Nanobody mutations at the interface with a DUF4440 domain-containing protein

The target was a DUF4440 domain-containing protein: MPTDDDLAIVTDCERALLTGAVRGDRLSAGLLLHEDFHEFGASGVVWDRESILQMMEDEAASGPVDIRAEQLVASGLAPGVVLVTYDSVTPSRRAHRSSVWVRSGGRWQVRHHQGTVVADEAVDGGPGAGAGTGSERTA

The starting nanobody, numbered sequentially along its chain, was: QLQLVESGGGLVQAGGSLRLSCTASGSPVYMGWFRQGPGKEREFVAYIILFIGSTYYADSVKGRFTISRDNAKNTLYLQMNSLKSEDTAVYYCAAIDENYSSEWVWGKGTRVTVSS

In silico complex, binder last:
């Protein structure tokens, strides 16, 4: 089962992937992604390892990255498997996030990620009109 | 090409301490230590992710070994305390270069012998 040290390094790696420094550096980000990485993004776009690396590089070239993680929890699911859950917060939106990290080749790498935009109003009857979804993407 | 030079191995009594050094000639992004004991397969000891600064240890050395680096140099250290006879091995520095690879590059190794 994953140890406290396993949970700590996975937590550090997840947080690193939220920084502009890592997202804008294909080498650093690529070392944290499993070769079979897959994501259901908060925008509804489906990403693999190459496409998410390209998206993060393009994002960082467009301006500063400002993503905060709230209520981040890492927990062991099985030997060599850690689940991370948190809310990501940007100036424009909040999303629920889950990441599955696996130990591969002596290193921890993210194998799967999913984001879901936090809905703050109902489209057809809520207190206000739903905001249009941006094309914002995340790892 | 990334090249690694280890030093600091030697003979030490059980319970003693030893410090290994590794100097890299490239731009590593991971650096770490592996070891191979007599009649055993090479095993992971510890690594540091240089662009994060996070360290990670094998269970067998946790609390006894400390990995660190000199920020001004591509030099990695392994401080080994409370040494046991089962720590007897050739210790290999290992690194992954900045041009991304899933493959570790290895040094030639430095021998550590722990006598009882």

All structures and binding outcomes here were computational predictions, and none was measured.

The first mutant, Ile52Val, was far inferior to the starting design by the score. The binder's Ile52 had rested against Cys13, Ala16 and Leu32 on the target's helices, and with valine no reliable binding pose emerged. Valine is just one carbon smaller, which suggested that this hydrophobic patch needed to be filled closely. The starting design remained the reference, meaning the best design so far and the basis for the next mutant.

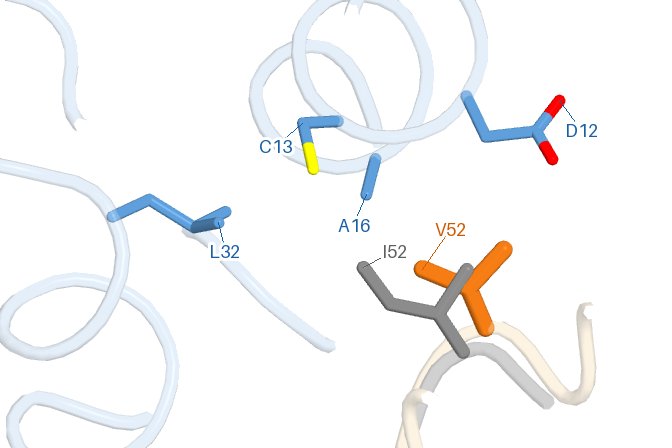
Ile52Val near target Asp12, Cys13, Ala16 and Leu32, with the old side chain gray, the new one orange and target residues blue. Only one of the repeated predictions is pictured each time, with dashes for its possible hydrogen bonds; only those that persist from model to model count as bonds in the text.

Ile49Trp with Phe51Ser was expected to reduce affinity greatly. In the reference, Ile49 touched target Ile9, while Phe51 lay against target Ser28, Leu31 and Leu32. The mutant could not be placed with confidence. Tryptophan may have crowded Ile9, or the small, polar serine may have left the leucines uncovered.

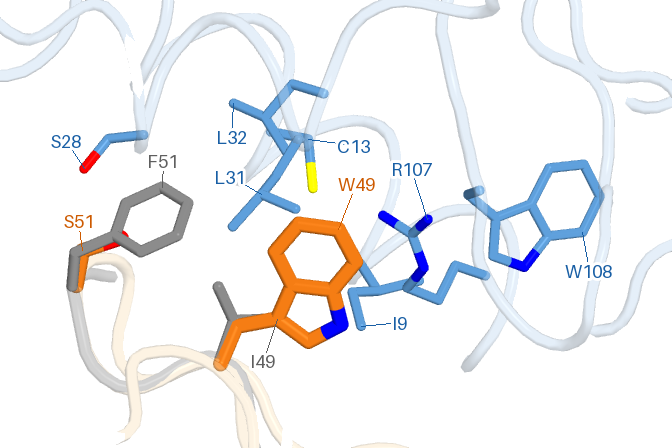
Ile49Trp and Phe51Ser laid onto the reference pose, with target residues including Ile9, Ser28, Leu31 and Leu32.

Ser54Gly with Tyr100Asn left predicted affinity about the same, so the reference stayed. Ser54 had hydrogen-bonded to target Asp12, and Tyr100 had contacted target Leu27, Leu31 and Arg49, whereas neither replacement held a steady contact. Among other shifts, the binder's Tyr56 traded a hydrogen bond to target Asp6 for one to Asp12, and its Tyr57 gained a backbone hydrogen bond to target Asp5. These adjustments may have offset the losses.

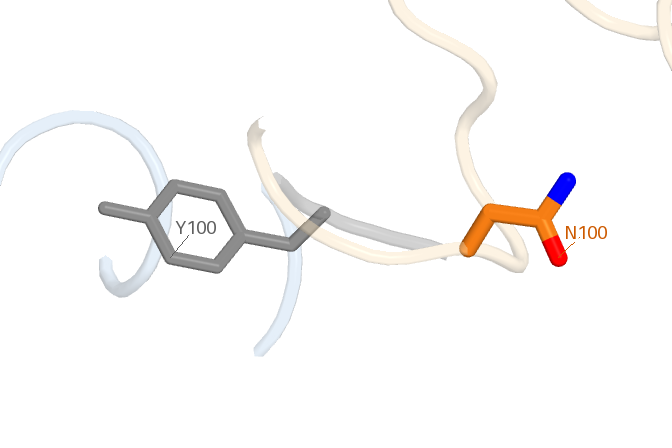
Tyr100Asn, with the old binder laid onto the new pose and no target residue close enough to draw.

The mutant carrying Phe51Gln and Glu98Trp was expected to be a much weaker binder. Glu98 had only grazed target Leu27, while Phe51 had covered target Leu31 and Leu32. No dependable complex was predicted. A polar amide would plausibly suit those leucines poorly, although the bulky tryptophan could also have been responsible.

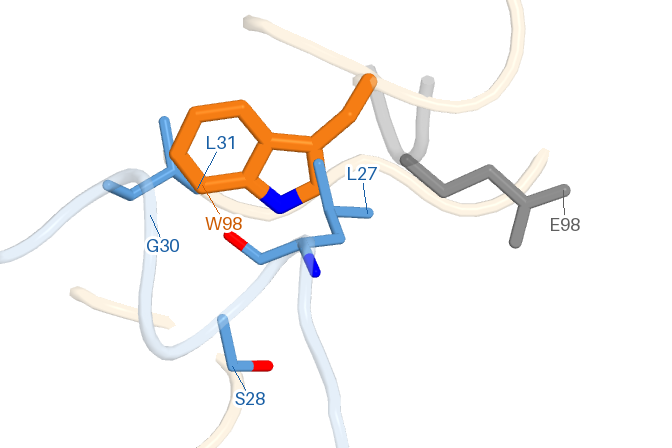
Glu98Trp laid onto the reference pose beside target Leu27, Ser28, Gly30 and Leu31.

Combining Phe51Glu with Thr55Asn gave a design far inferior by the score, again without a trustworthy pose. Thr55 had made only marginal contact with target Ile9. The likelier cause was therefore the glutamate, which put a negative charge where an aromatic ring had met the target's leucines, but neither mutation was tested alone.

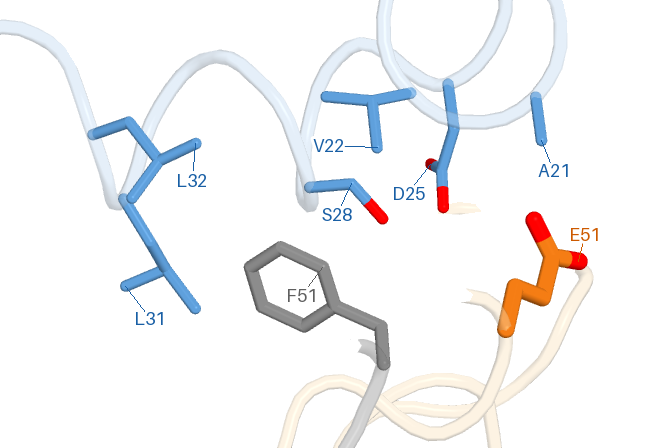
Phe51Glu with target residues including Val22, Asp25, Ser28, Leu31 and Leu32.

Tyr100Val was expected to enhance affinity, and this mutant became the reference. Valine gave up the tyrosine's contacts with target Leu27, Leu31 and Arg49 and made no lasting ones of its own. The binder's Glu98 also ended up close to target Asp25, a pairing of like charges. The contacts did not explain the gain.

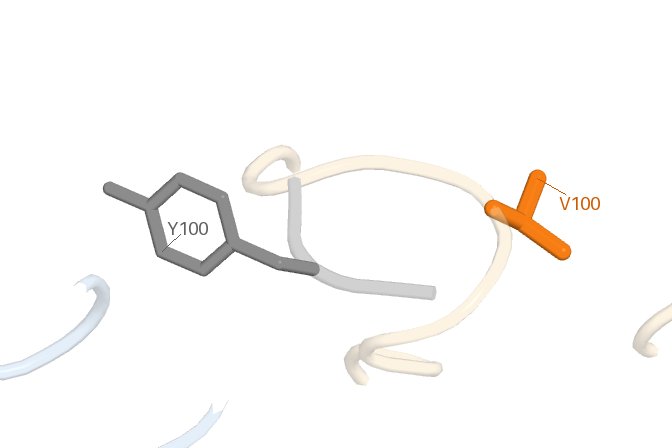
Tyr100Val, with the earlier binder superposed on the new pose and no target residue near enough to show.

Val29Ala with Glu98Ile was far superior by the score, and both mutations were carried forward. Val29 had packed against target Leu31, which alanine only brushed. Glu98 had by now been touching target Leu27 and Leu31 and hydrogen-bonding to Ser28, but with its charge next to Asp25. Isoleucine lay against the same helical residues with no charge, and the binder's Ile52 regained contact with target Leu32. Relief of repulsion was a reasonable explanation, though the alanine's share remained unknown.

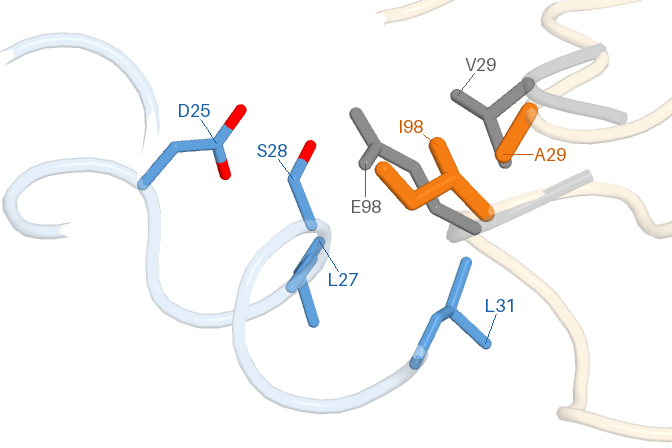
Val29Ala and Glu98Ile with target Asp25, Leu27, Ser28 and Leu31.

Phe51Thr together with Trp104Asp was expected to reduce affinity sharply. Trp104 had leaned on target Arg107 and hydrogen-bonded to the backbone of Gly105, in a target loop. The mutant had no convincing pose. Aspartate might in principle pair with arginine, but it lacks the indole's broad face and hydrogen-bond donor, and threonine offered the target's leucines much less surface than Phe51. Either loss could have mattered.

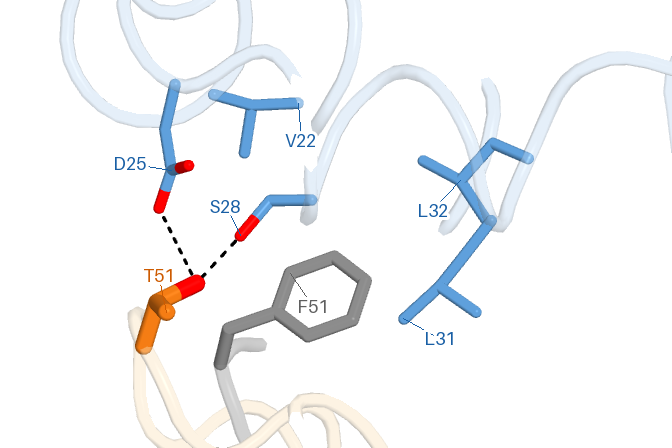
Phe51Thr beside target Val22, Asp25, Ser28, Leu31 and Leu32.

Tyr47His with Tyr56Ile was expected to make a far weaker binder. Tyr47 had hydrogen-bonded to the backbone of target Gly106 and touched Arg107. Tyr56 had sat among target Asp5, Asp6, Ile9 and Trp108, with hydrogen bonds to Asp6 and Trp108. The new complex was too uncertain to interpret. Isoleucine's side chain cannot form those bonds, and histidine is shorter than tyrosine, so both sites may have suffered.

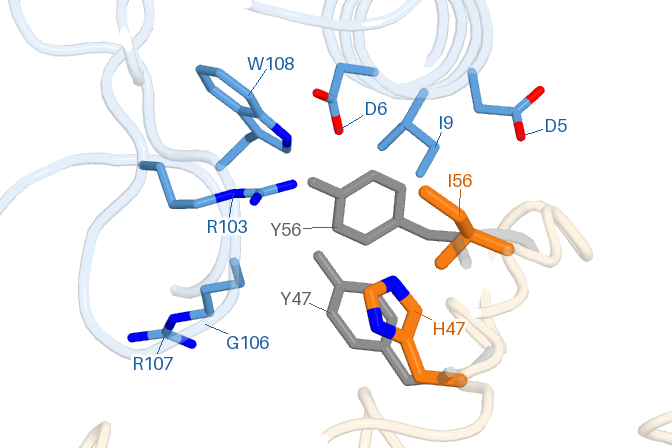
Tyr47His and Tyr56Ile with target residues including Asp6, Ile9, Gly106, Arg107 and Trp108.

Ser54Gly with Ile98Lys was superior by the score and became the new reference. Lysine kept the isoleucine's packing against target Leu27 and Leu31 while adding a salt bridge to Asp25 and a hydrogen bond to Ser28. Its long hydrocarbon stem and positive tip seemed well matched to a greasy patch bordered by an acid. Gly54 lost the serine's hydrogen bond to target Asp12, which the binder's Ile52 now touched in place of Leu32. Since Ser54Gly had earlier been part of a neutral pair, lysine was the more plausible contributor, but it was not isolated here.

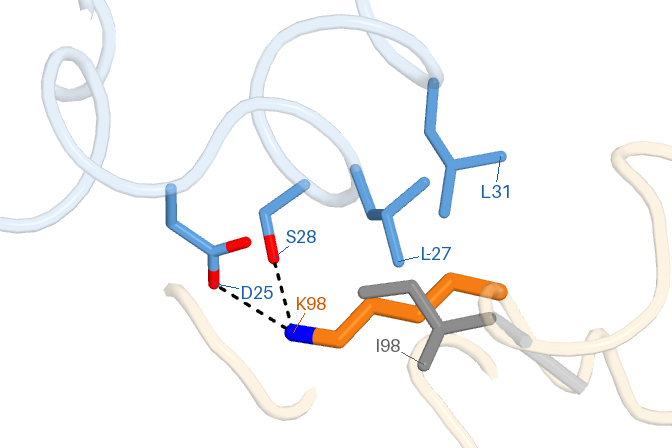
Ile98Lys with target Asp25, Leu27, Ser28 and Leu31.

On its own, Phe51Ile was expected to reduce affinity. Phenylalanine had contacted target Ser28 and Leu32 in this reference, and isoleucine reached both as well as Leu31, so lost contacts did not account for the drop. The flat ring probably fitted the helix surface better than a branched chain did.

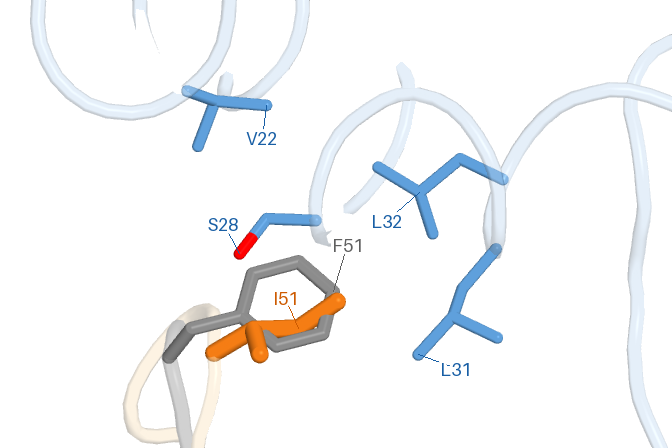
Phe51Ile next to target Val22, Ser28, Leu31 and Leu32.

The Phe51Val and Trp104Ile mutant was far inferior by the score and lacked a well-defined pose. It removed the ring lying on target Ser28 and Leu32, along with the indole that engaged target Gly105 and Arg107. Both replacements were hydrophobic, suggesting that at least one site also needed size, shape or a hydrogen bond.

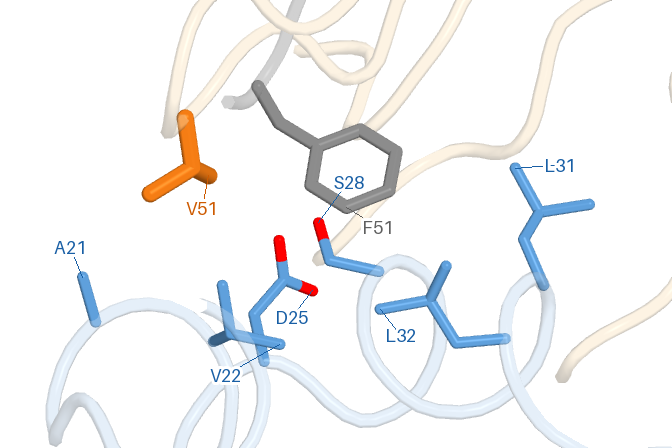
Phe51Val with target Ala21, Val22, Asp25, Ser28, Leu31 and Leu32.

With Lys98Phe, the nanobody was expected to be a much weaker binder. Phenylalanine still lay against target Leu27, Ser28 and Leu31, but the salt bridge to Asp25 and the hydrogen bond to Ser28 were gone. This single mutation supported a role for the lysine's charged tip. Because isoleucine had been acceptable here, the ring's bulk may have added to the penalty.

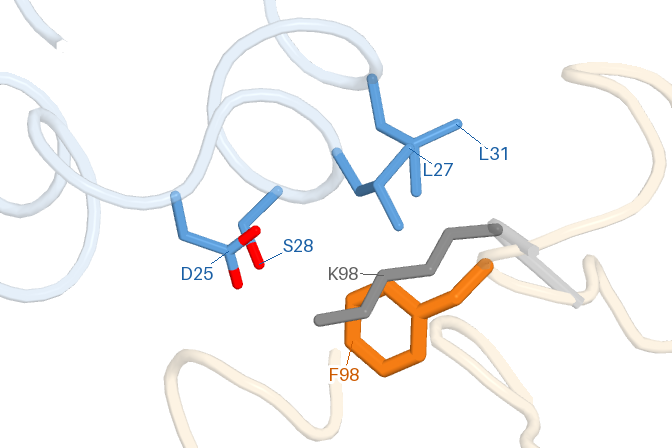
Lys98Phe beside target Asp25, Leu27, Ser28 and Leu31.

Thr55Ile with Ser101Pro was inferior by the score. Position 55 only skimmed target Asp5 with either side chain. Proline reached target Leu31, whereas serine had no consistent partner, but the binder's Ile96 and Lys98 both lost that leucine, and its Lys62 stopped packing against target Asp5. The rigid proline may have reshaped the binding loop at its neighbours' expense.

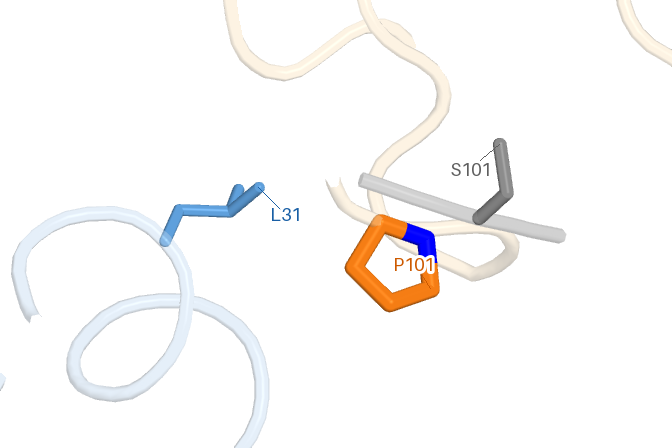
Ser101Pro with target Leu31.

Tyr47Phe was expected to reduce affinity and was not kept. Both rings touched target Ile9, and the tyrosine showed no hydrogen bond to the target in this reference. Elsewhere, the binder's Trp104 gained contact with target Gly106, while its Tyr56 and Lys62 lost packing against target Ala8 and Asp5, respectively. The hydroxyl may have helped position the binder indirectly, but the local contacts left the reason unclear.

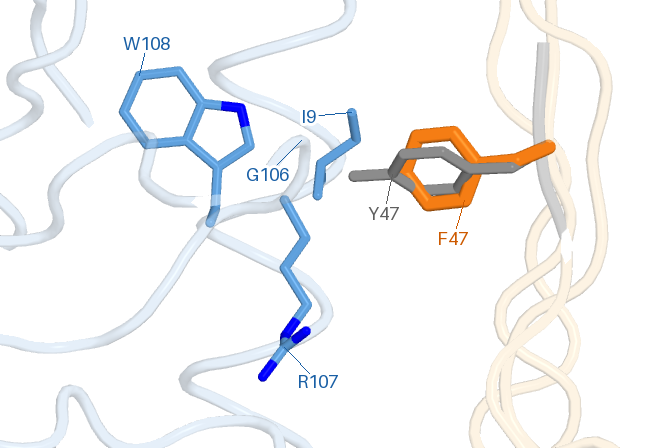
Tyr47Phe with target Ile9, Gly106, Arg107 and Trp108.

The best design overall carried Val29Ala, Ser54Gly, Glu98Lys and Tyr100Val. It was far superior to the start by the score and had a confidently predicted interface.

Its sequence was: QLQLVESGGGLVQAGGSLRLSCTASGSPAYMGWFRQGPGKEREFVAYIILFIGGTYYADSVKGRFTISRDNAKNTLYLQMNSLKSEDTAVYYCAAIDKNVSSEWVWGKGTRVTVSS

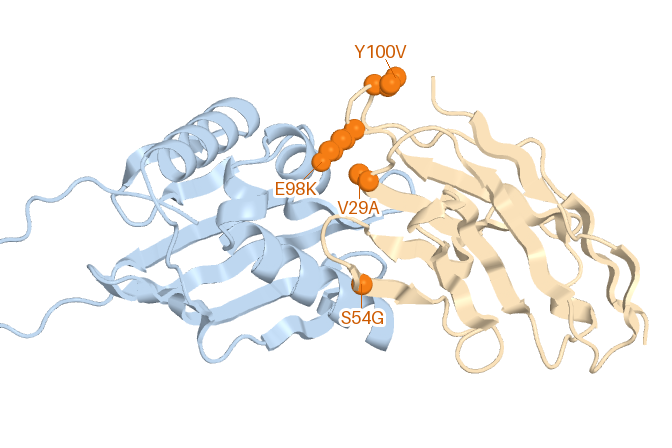
The final complex, with the target pale blue, the binder pale orange and the side chains that differ from the start as orange spheres.

For this target, the predictions favored closely fitting hydrophobic side chains against the helices: the binder's Phe51 on target Ser28 and Leu32, and its Ile52 on target Asp12, Cys13 and Ala16. At binder position 98 they favored lysine, which could cover target Leu27 and Leu31 while pairing with Asp25, and at 47 they preferred tyrosine to phenylalanine. The best design also kept Tyr56 against target Ala8, Ile9 and Asp12, and Trp104 against target Gly105 and Arg107, although these aromatics were only changed alongside other mutations. The binder's Tyr30 and Ile96 on target Leu31 and Arg107, and its Lys62 salt bridge to target Asp5, were part of the modelled interface but were never varied.

Smaller residues were accommodated at binder positions 29, 54 and 100. The predictions argued against trimming Ile52, replacing the ring of Phe51, or putting phenylalanine at 98. More tentatively, they also disfavored an acid facing target Asp25 and a proline at binder position 101.